# Minibinder against the cyclic nucleotide-binding domain-containing protein of an Acidobacteriota bacterium

Target, cyclic nucleotide-binding domain-containing protein (possibly one domain of it): MQHTITSERLEDRCFRDILLNLVPGLPPAAASSLSCAPELRNYGIGDLIIREGEPSEGIFLLISGIAQTSISKNGLQTKQVSLHQISAPAVLGLAGTMLAQPSTVTISALKAAETAFISRAQFLQVLAQFPQAGLAFSQLIATELAHTYSHLSQLRGSPRMGSASAPAR

Starting minibinder, 65 residues: DEEEEEETKEKKKKLIEMLKAFIKVFKEFGNPKAVKELQELLDFIEENPHLSEEELRELIARLFY

Predicted structure:
């Protein structure tokens, strides 16, 4: 008698549930379509998940582990500036996949990482079938933009208080 | 160094181009809040012509991972 709960049945529901939590407004049917028979990709410490300058193959759902972003210094691929750590759960590769653009960052595993990969073709197919999925993923990117802009503004002492050189009108 | 300054200008130009591409995409999805946030960020970048390399790398890494 096998007492093991098969992780693949639970992982299908776990992937869907993770997507629904990470992407507010994602329709459940779109989440189910994206999480159906996911391609599992695992990475050891230091492995590359995404390489700067390569075509965006699709999105990665980071299920466990920690990823590290880095960017080449002054176009020198051998000199990378490490920037941010991304803890699971998270979506990786979303912007490049939505824009059909090469990746602008390198993402490597800082800790051993488990991912579910969704190809660009499958991703775009779901967005075509479920237009609200495209809206939901765009909102996820917009939230990151707002947080980044707000953070930079706070550090620079926004608002701009140069009104001394701009007379009152 | 002029080569580093020119490469910083190219990163800034690429960032502006990608933000404009996002604006087009988000208009197609009907996400006016995202369009507004992107336009505000684009305005910020254009009003601050001397963004540091660190600031540019920070923006790129947070926006395009």
């Amino acid at each position: 008698m096998q007492h093991t709960i098969t992780s693949e049945r639970l992982e299908d529901r776990c992937f869907r549930d993770i997507l629904l939590n990470l992407v507010p407004g994602l329709p459940p049917a779109a989440a189910s379509s994206l999480s159906c028979a996911p391609e599992l990709r695992n990475y050891g410490i230091g492995d590359l998940i995404i390489r700067e300058g390569e075509p965006s193959e699709g999105i990665f759902l980071l299920i466990s582990g920690i990823a590290q972003t880095s960017i080449s210094k002054n176009g020198l691929q051998t000199k990378q500036v490490s920037l941010h750590q991304i803890s699971a759960p998270a979506v990786l590769g979303l912007a490049g996949t939505m824009l059909a653009q090469p990746s602008t960052v390198t993402i490597s595993a800082l800790k051993a990482a488990e991912t579910a990969f969704i190809s660009r073709a499958q991703f775009l197919q779901v967005l075509a079938q479920f237009p609200q999925a495209g809206l939901a993923f765009s909102q996820l990117i917009a939230t990151e933009l707002a947080h980044t802009y707000s953070h930079l503004s706070q550090l620079r002492g926004s608002p701009r208080m140069g009104s001394a050189s701009a007379p009152a009108r | 160094d002029e080569e580093e300054e020119e490469e910083t200008k190219e990163k800034k130009k690429k960032l502006i181009e990608m933000l404009k591409a996002f604006i087009k995409v988000f208009k197609e999805f009907g996400n006016p809040k995202a369009v507004k946030e992107l336009q505000e960020l684009l305005d910020f970048i254009e009003e601050n012509p001397h963004l540091s390399e660190e600031e540019l790398r920070e923006l790129i890494a947070r926006l395009f991972y």

No binding measurements stand behind this page: the structures and the effects of every substitution are computed predictions.

## Leu63Ile

Residue 63 sits near the end of the binder's helix 3, where Leu63 packs against the target's Leu145. This substitution keeps the side chain aliphatic and the same size, but moves the branch closer to the backbone.

The binder with Leu63Ile is predicted to outbind the parent, here the starting design. In the model, Ile63 still covers the target's Leu145 and also reaches Glu144 and Thr148. The whole pose moves a little, and the binder's Arg57 gains a salt bridge with the target's Glu52 and hydrogen bonds to Ser72, while Glu58 loses its hydrogen bond to the target's His84. The branched shape probably fills this patch better, although the shift in pose makes it hard to separate that from the changes around Arg57. Ile63 is carried forward.

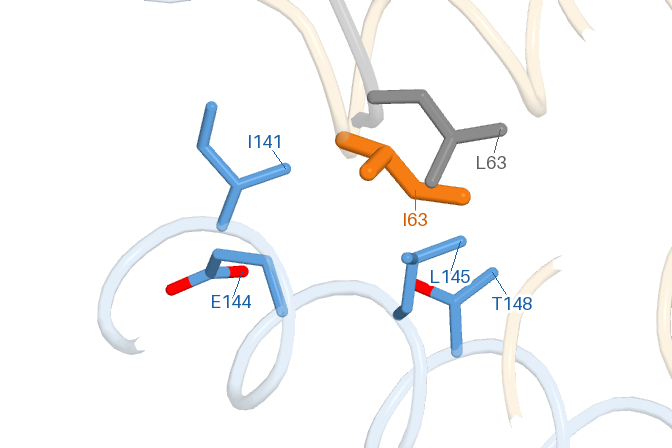
Close-up of Leu63Ile, with the target's Ile141, Glu144, Leu145 and Thr148 in blue, the old side chain in gray and the new one in orange. These views use one predicted model apiece and draw its polar contacts as dashes; the text goes by what most predictions agree on, which may be fewer bonds.

## Glu40Arg

Glu40 lies on helix 2 of the binder and makes only slight contact with the target's Tyr149. The substitution swaps a negative side chain for a longer, positive one.

For the Glu40Arg variant, binding to the target probably persists unchanged. Arg40 now lies against Tyr149 in the model, as a long side chain can, yet this extra contact brings no predicted gain. The parent keeps Glu40.

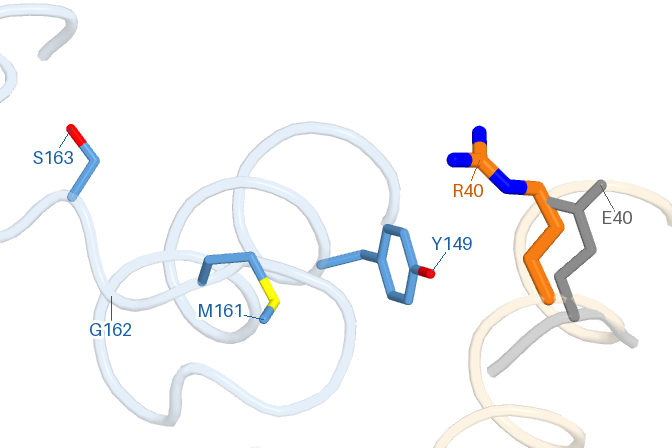
Close-up of Glu40Arg, with the target's Tyr149, Met161, Gly162 and Ser163.

## Glu37Gln

Glu37, also on helix 2, rests against the target's Leu145 and Ala146 and forms a salt bridge with the target's Arg160. Glutamine has nearly the same size and shape but no charge.

The Glu37Gln variant probably binds far less strongly than the parent. Gln37 keeps only light contact with the target's Ala142 and Ala146, and the salt bridge is gone. The likely reason is the missing negative charge, which leaves Arg160 without its partner. Other contacts shift too: Arg57 loses its links to the target's Glu52 and to the backbone of Ser72, while Phe22 regains packing on Ile141. The loss may therefore not be purely local. Glu37 stays in the parent.

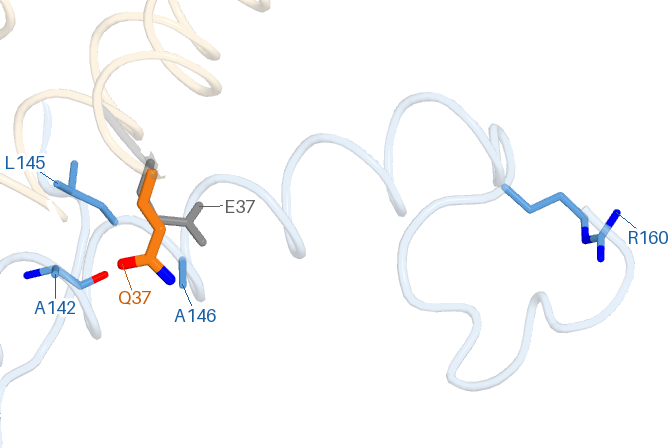
Close-up of Glu37Gln, with the target's Ala142, Leu145, Ala146 and Arg160.

## Glu47Arg

Glu47 is at the far end of helix 2 and has no lasting contact with the target. Arginine reverses its charge and adds length.

In the Glu47Arg variant, recognition of the target is predicted to equal that of the parent. Arg47 just grazes the target's Tyr149. A side chain so loosely engaged probably has little influence, whichever charge it carries. The parent is unchanged.

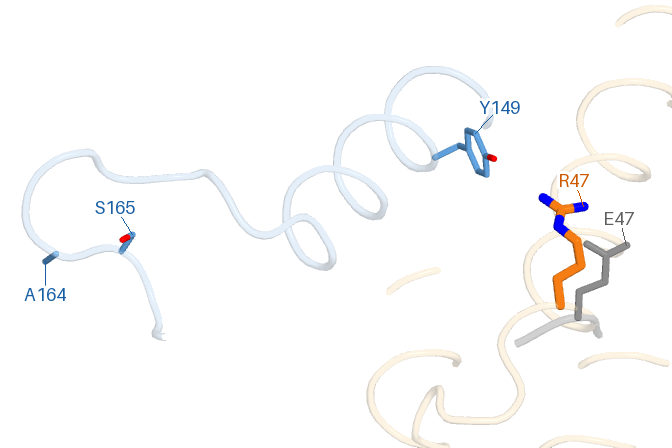
Close-up of Glu47Arg, with the target's Tyr149, Ala164 and Ser165.

## Leu38Ala

Leu38 is on helix 2 and packs on the target's Leu145, the same residue that Ile63 covers from helix 3. Alanine cuts the side chain back to a single methyl group.

The binder with Leu38Ala is predicted to outbind the parent. This happens even though Ala38 has only faint contact with Leu145. Elsewhere, the side chain of Lys11 gains a hydrogen bond to the backbone of the target's Ser72, and Met18 and Ala21 now pack on the target's Leu99; in exchange, Arg57 loses its salt bridge with Glu52 and its hydrogen bonds to Ser72. A smaller residue may let the helices settle better on the target, but the contacts do not settle the matter. Ala38 joins Ile63 in the parent.

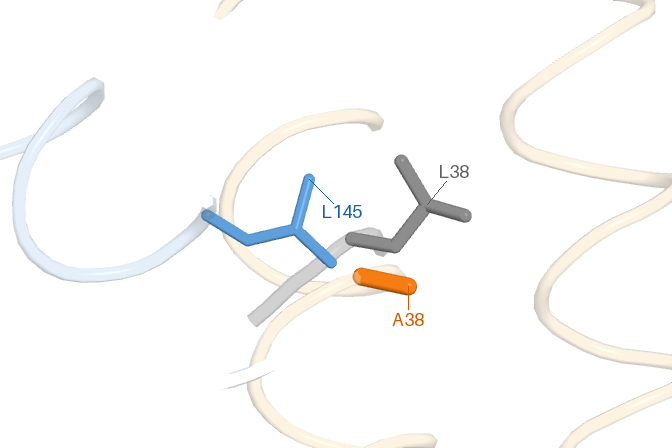
Close-up of Leu38Ala, with the target's Leu145.

## Ile63His

This substitution returns to position 63, where Ile63 packs on the target's Leu145 and Thr148. Histidine is larger, and its ring is polar.

For the Ile63His variant, binding to the target probably deteriorates badly. His63 touches the same two target residues, so the count of neighbors is not the problem. More likely, a polar ring pays a cost for being pressed against greasy Leu145, where an aliphatic side chain does not. The model also loses the hydrogen bond from Lys11 to the backbone of Ser72 and the packing of Met18 on Leu99 and Gln101. Ile63 is kept.

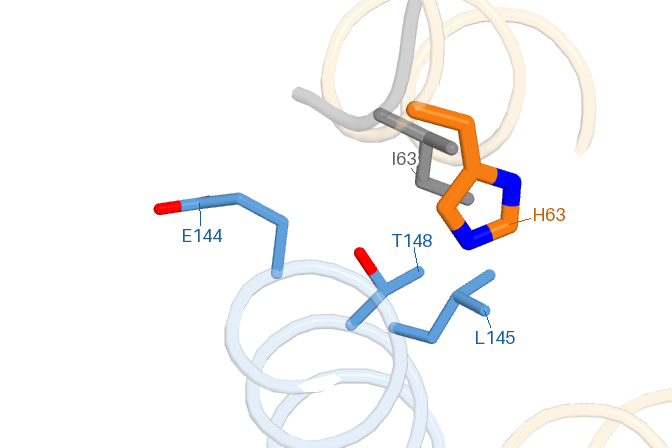
Close-up of Ile63His, with the target's Glu144, Leu145 and Thr148.

## Glu7Arg

Glu7, near the start of helix 1, packs on the target's Asn74 in a loop. Arginine reverses the charge.

The Glu7Arg variant probably binds as strongly as the parent. Arg7 packs on Asn74 just as Glu7 does, and since asparagine is uncharged, it plausibly accepts a neighbor of either sign. Two hydrogen bonds disappear elsewhere, from Lys11 to the backbone of the target's Ser72 and from the binder's Asn48 to the target's Arg156, with no visible effect on the prediction. The parent retains Glu7.

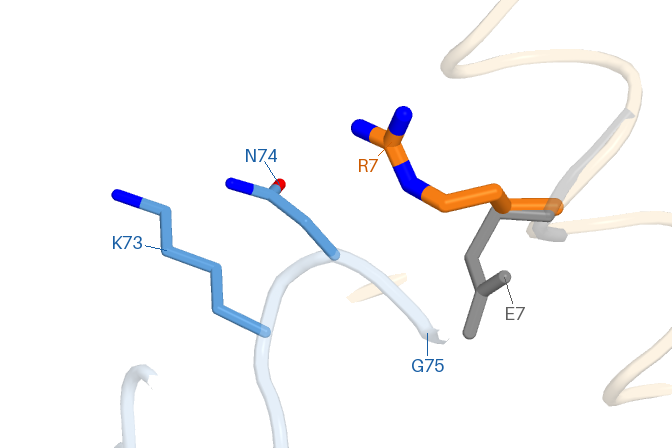
Close-up of Glu7Arg, with the target's Lys73, Asn74 and Gly75.

## Glu40Arg, with Ile63 and Ala38 in place

The same substitution as before is now made in a parent that carries Ala38 as well as Ile63. In this parent, Glu40 has no lasting contact with the target.

In the Glu40Arg variant, recognition of the target is predicted to be improved over the parent. Arg40 again packs on the target's Tyr149, while Arg62 loses a hydrogen bond to the target's His151. Arginine makes the same contact in both backgrounds, so the contact alone cannot explain why only this one shows a gain. The smaller residue at position 38 may matter, but that is a guess. Arg40 is carried forward.

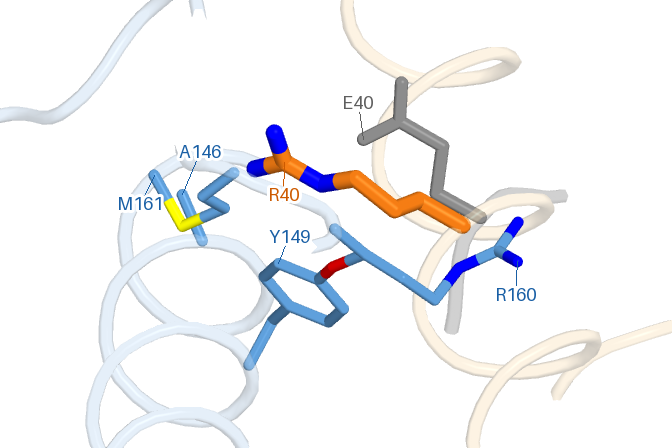
Close-up of the second Glu40Arg, with the target's Ala146, Tyr149, Arg160 and Met161.

## Ala61Ser

Ala61 is on helix 3 and packs on the target's Leu83, in a strand. Serine adds one hydroxyl group.

The binder with Ala61Ser is predicted to match the parent. Ser61 keeps its place against Leu83 and adds hydrogen bonds to the target's Thr69 and His84. Their benefit is probably offset by the cost of taking a polar group out of water. Ala61 remains.

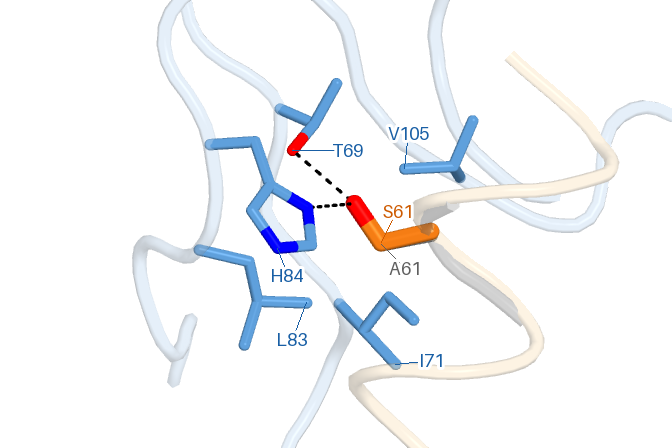
Close-up of Ala61Ser, with the target's Thr69, Ile71, Leu83, His84 and Val105.

## Leu41Ile

Leu41, in the middle of helix 2, packs on the target's Thr148 and Tyr149. Isoleucine has the same size with a different branch point.

For the Leu41Ile variant, binding to the target probably persists unchanged. Ile41 holds both contacts and adds Leu145, which Glu37 now touches as well. The two side chains are equally greasy and equally large, so a similar result is unsurprising. Leu41 stays.

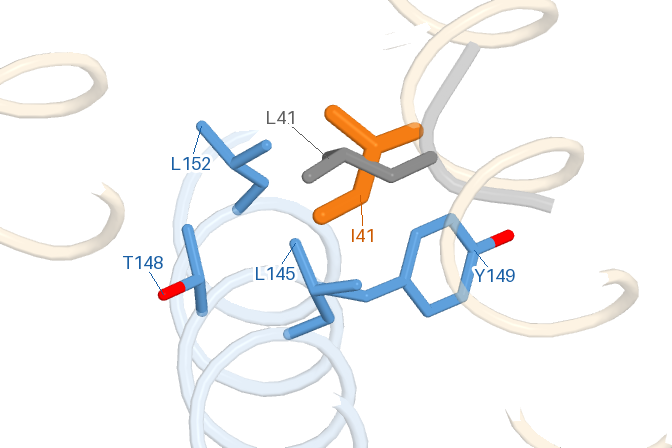
Close-up of Leu41Ile, with the target's Leu145, Thr148, Tyr149 and Leu152.

## Lys14Arg

Lys14 is on helix 1 and packs on the target's Thr104, in a loop. The substitution keeps the positive charge and changes the shape of the group that bears it.

The Lys14Arg variant probably binds as strongly as the parent. Arg14 has no lasting contact with the target in the model, which suggests that the packing on Thr104 contributes little. Lys14 is retained.

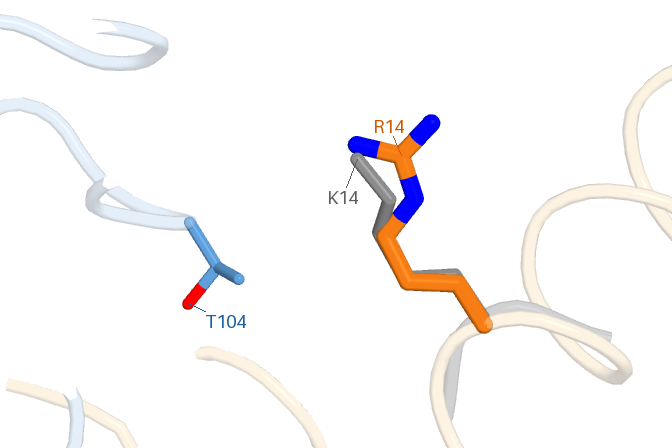
Close-up of Lys14Arg, with the target's Thr104.

## Phe22Leu

Phe22 is in the middle of helix 1 and packs on the target's Ala95, Leu99 and Ile141. Leucine is smaller and not aromatic, but still hydrophobic.

In the Phe22Leu variant, recognition of the target is predicted to be improved over the parent. Leu22 keeps Leu99 and Ile141 and gives up Ala95, while the binder's Tyr65 gains packing on the target's Glu144. A compact aliphatic side chain may suit these aliphatic neighbors better than a bulky ring, though the contact list alone would not have foretold a gain. Leu22 enters the parent beside Ile63, Ala38 and Arg40.

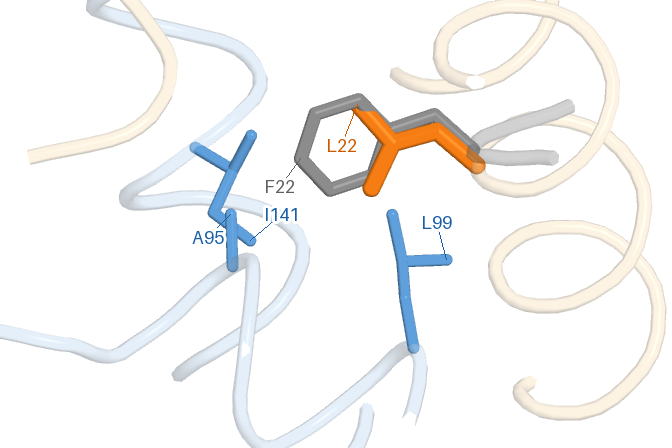
Close-up of Phe22Leu, with the target's Ala95, Leu99 and Ile141.

## Ala21Tyr

Ala21, next to Leu22 on helix 1, packs on the target's Leu99. Tyrosine brings a large aromatic ring with a hydroxyl group.

The binder with Ala21Tyr is predicted to match the parent. Tyr21 covers Leu99 and extends to the target's Gln101, which Met18 now touches too. The added surface seems to buy nothing, and the contacts do not show what offsets it. The parent keeps Ala21.

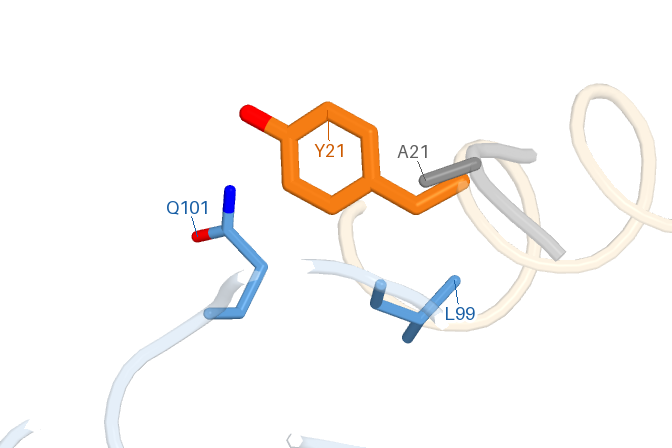
Close-up of Ala21Tyr, with the target's Leu99 and Gln101.

## Glu10Arg

Glu10, on helix 1, has no lasting contact with the target. Arginine reverses its charge.

For the Glu10Arg variant, binding to the target probably persists unchanged. Arg10 stays clear of the target as well, which likely explains the result. Two hydrogen bonds appear elsewhere, from the side chains of Lys11 and Glu53 to the backbones of the target's Ser72 and Asn74, without a predicted benefit. Glu10 remains.

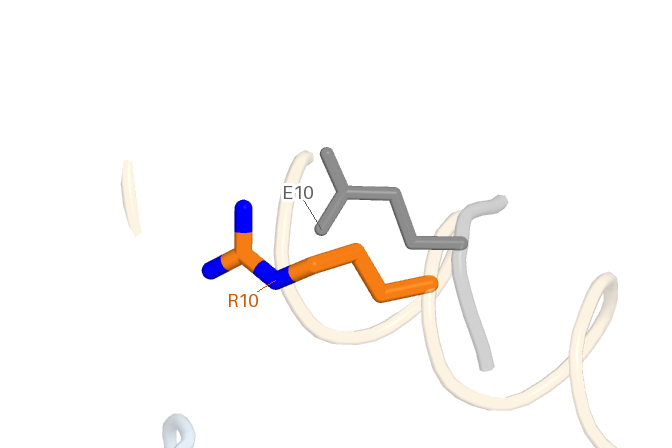
Close-up of Glu10Arg, with no target residue close enough to be drawn.

## Ser52Thr

Ser52 is in the loop before helix 3, away from the target. Threonine adds a methyl group and keeps the hydroxyl.

The Ser52Thr variant probably binds as strongly as the parent. Thr52 makes no lasting contact either, so a small change here has little to act on. A hydrogen bond between Arg62 and the target's His151 appears, again without a predicted gain. Ser52 is kept.

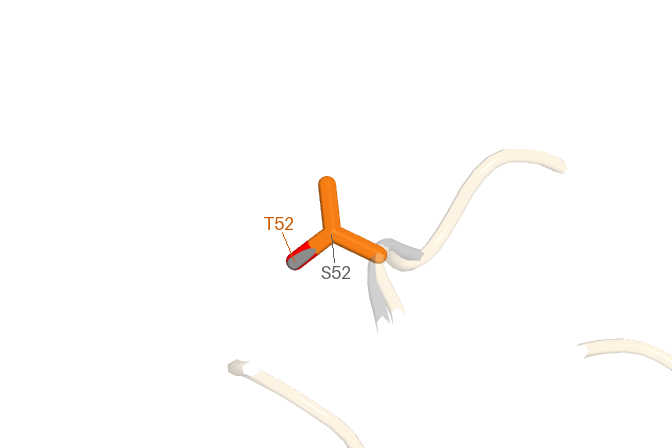
Close-up of Ser52Thr, with no target residue close enough to be drawn.

## Glu58Asn

Glu58, on helix 3, forms a hydrogen bond with the target's His84. Asparagine is shorter and uncharged, but still polar.

In the Glu58Asn variant, recognition of the target is predicted to equal that of the parent. Asn58 keeps the hydrogen bond and also packs on His84, while Arg62 loses its packing on His151. Polarity, more than charge, is probably what this position needs. Glu58 stays.

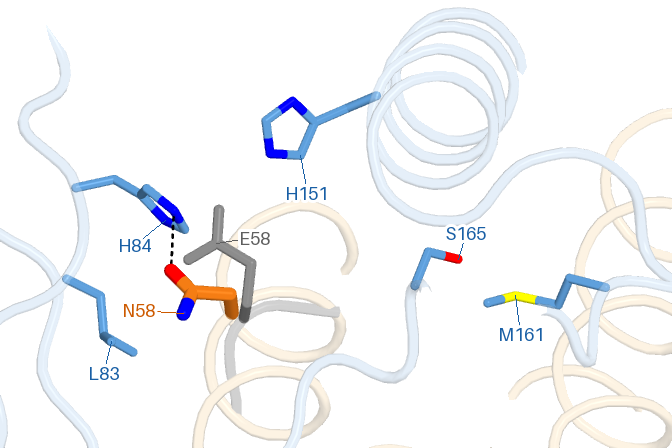
Close-up of Glu58Asn, with the target's Leu83, His84, His151, Met161 and Ser165.

## Ala61Ser, with Leu22 in place

This substitution is tried again now that the parent carries Leu22. Ala61 still packs on the target's Leu83.

The binder with Ala61Ser is once more predicted to match the parent. Ser61 makes the same hydrogen bonds to Thr69 and His84 and the same contact with Leu83. The earlier inference still fits: what the hydroxyl gains in bonds, it probably loses in contact with water. Ala61 is retained.

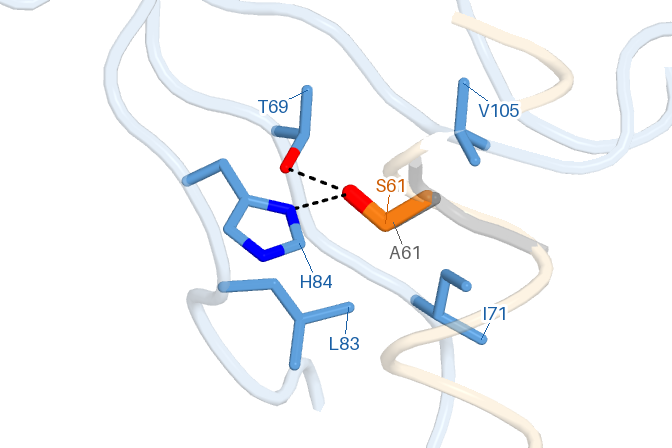
Close-up of the second Ala61Ser, with the target's Thr69, Ile71, Leu83, His84 and Val105.

## Lys33Tyr

Lys33, at the start of helix 2, only brushes the target's Gln139. Tyrosine replaces a flexible charged chain with an aromatic ring.

For the Lys33Tyr variant, binding to the target probably persists unchanged. Tyr33 packs on the target's Gln139 and Ala142, and the side chain of Asn31 gains a hydrogen bond to the backbone of Leu135. More contact does not translate into a stronger prediction, and the model offers no clear reason. Lys33 stays in the parent.

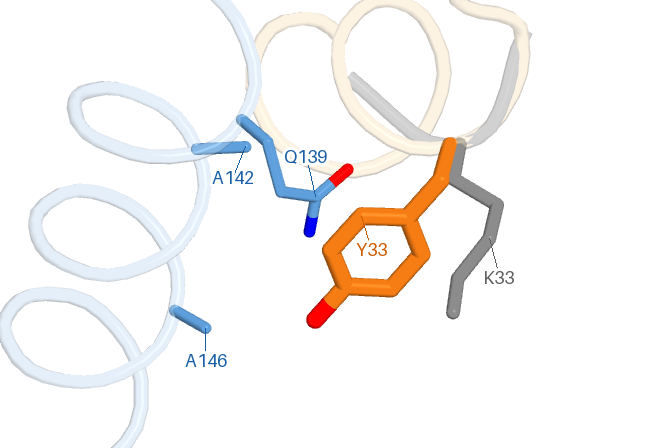
Close-up of Lys33Tyr, with the target's Gln139, Ala142 and Ala146.

## The best design

The overall best is the parent with Leu63Ile, Leu38Ala, Glu40Arg and Phe22Leu. It is predicted to bind far more strongly than the starting design, and the model is confident of its interface.

Best design: DEEEEEETKEKKKKLIEMLKALIKVFKEFGNPKAVKEAQRLLDFIEENPHLSEEELRELIARIFY

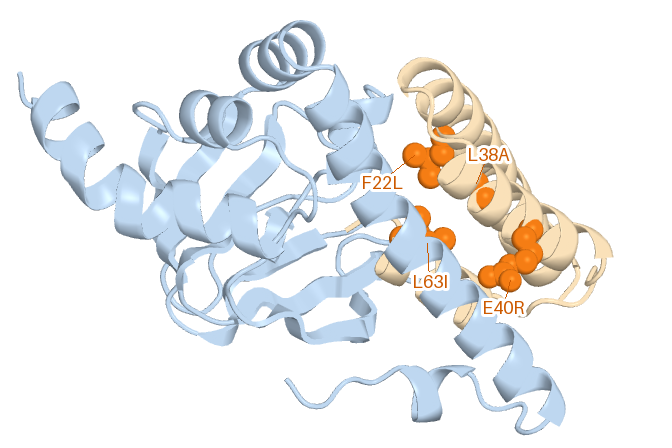
The whole final complex, with the target in pale blue, the binder in pale orange and the side chains that differ from the start as orange spheres.

## What this target wants from a binder

The predictions favor a hydrophobic core with well-chosen sizes. On helix 1, position 22 does better with leucine than with phenylalanine against the target's Leu99 and Ile141. Nearby, Phe26 and Phe29 pack on the target's helices in the final model, but neither is tested, so their aromatic rings are not shown to be essential. Position 63 on helix 3 wants an aliphatic side chain against Leu145 and Thr148: isoleucine is favored over leucine, and histidine is strongly disfavored.

On helix 2, alanine is favored over leucine at position 38, so filling every gap near Leu145 is not the aim. Position 37 appears to want a negative charge, since neutral glutamine costs a great deal. The salt bridge with Arg160 is the likely reason, with some doubt, because it is not among the contacts listed for the final model. Arginine at position 40 packs on Tyr149, but helps only once Ala38 is present.

Helix 3 also lies along the target's strands, where Arg57 and Ile60 pack on Ile71 without having been varied. Position 58 accepts glutamate or asparagine beside His84, and position 61 accepts alanine or serine.

The things to avoid are a polar ring at position 63 and the loss of charge at position 37. Extra contacts deserve caution too: tyrosine at position 21 or 33 and serine at position 61 all add some, with no predicted gain. The substitutions tried at positions 7, 10, 14, 41, 47 and 52 make little difference, which leaves those places open to changes made for other reasons.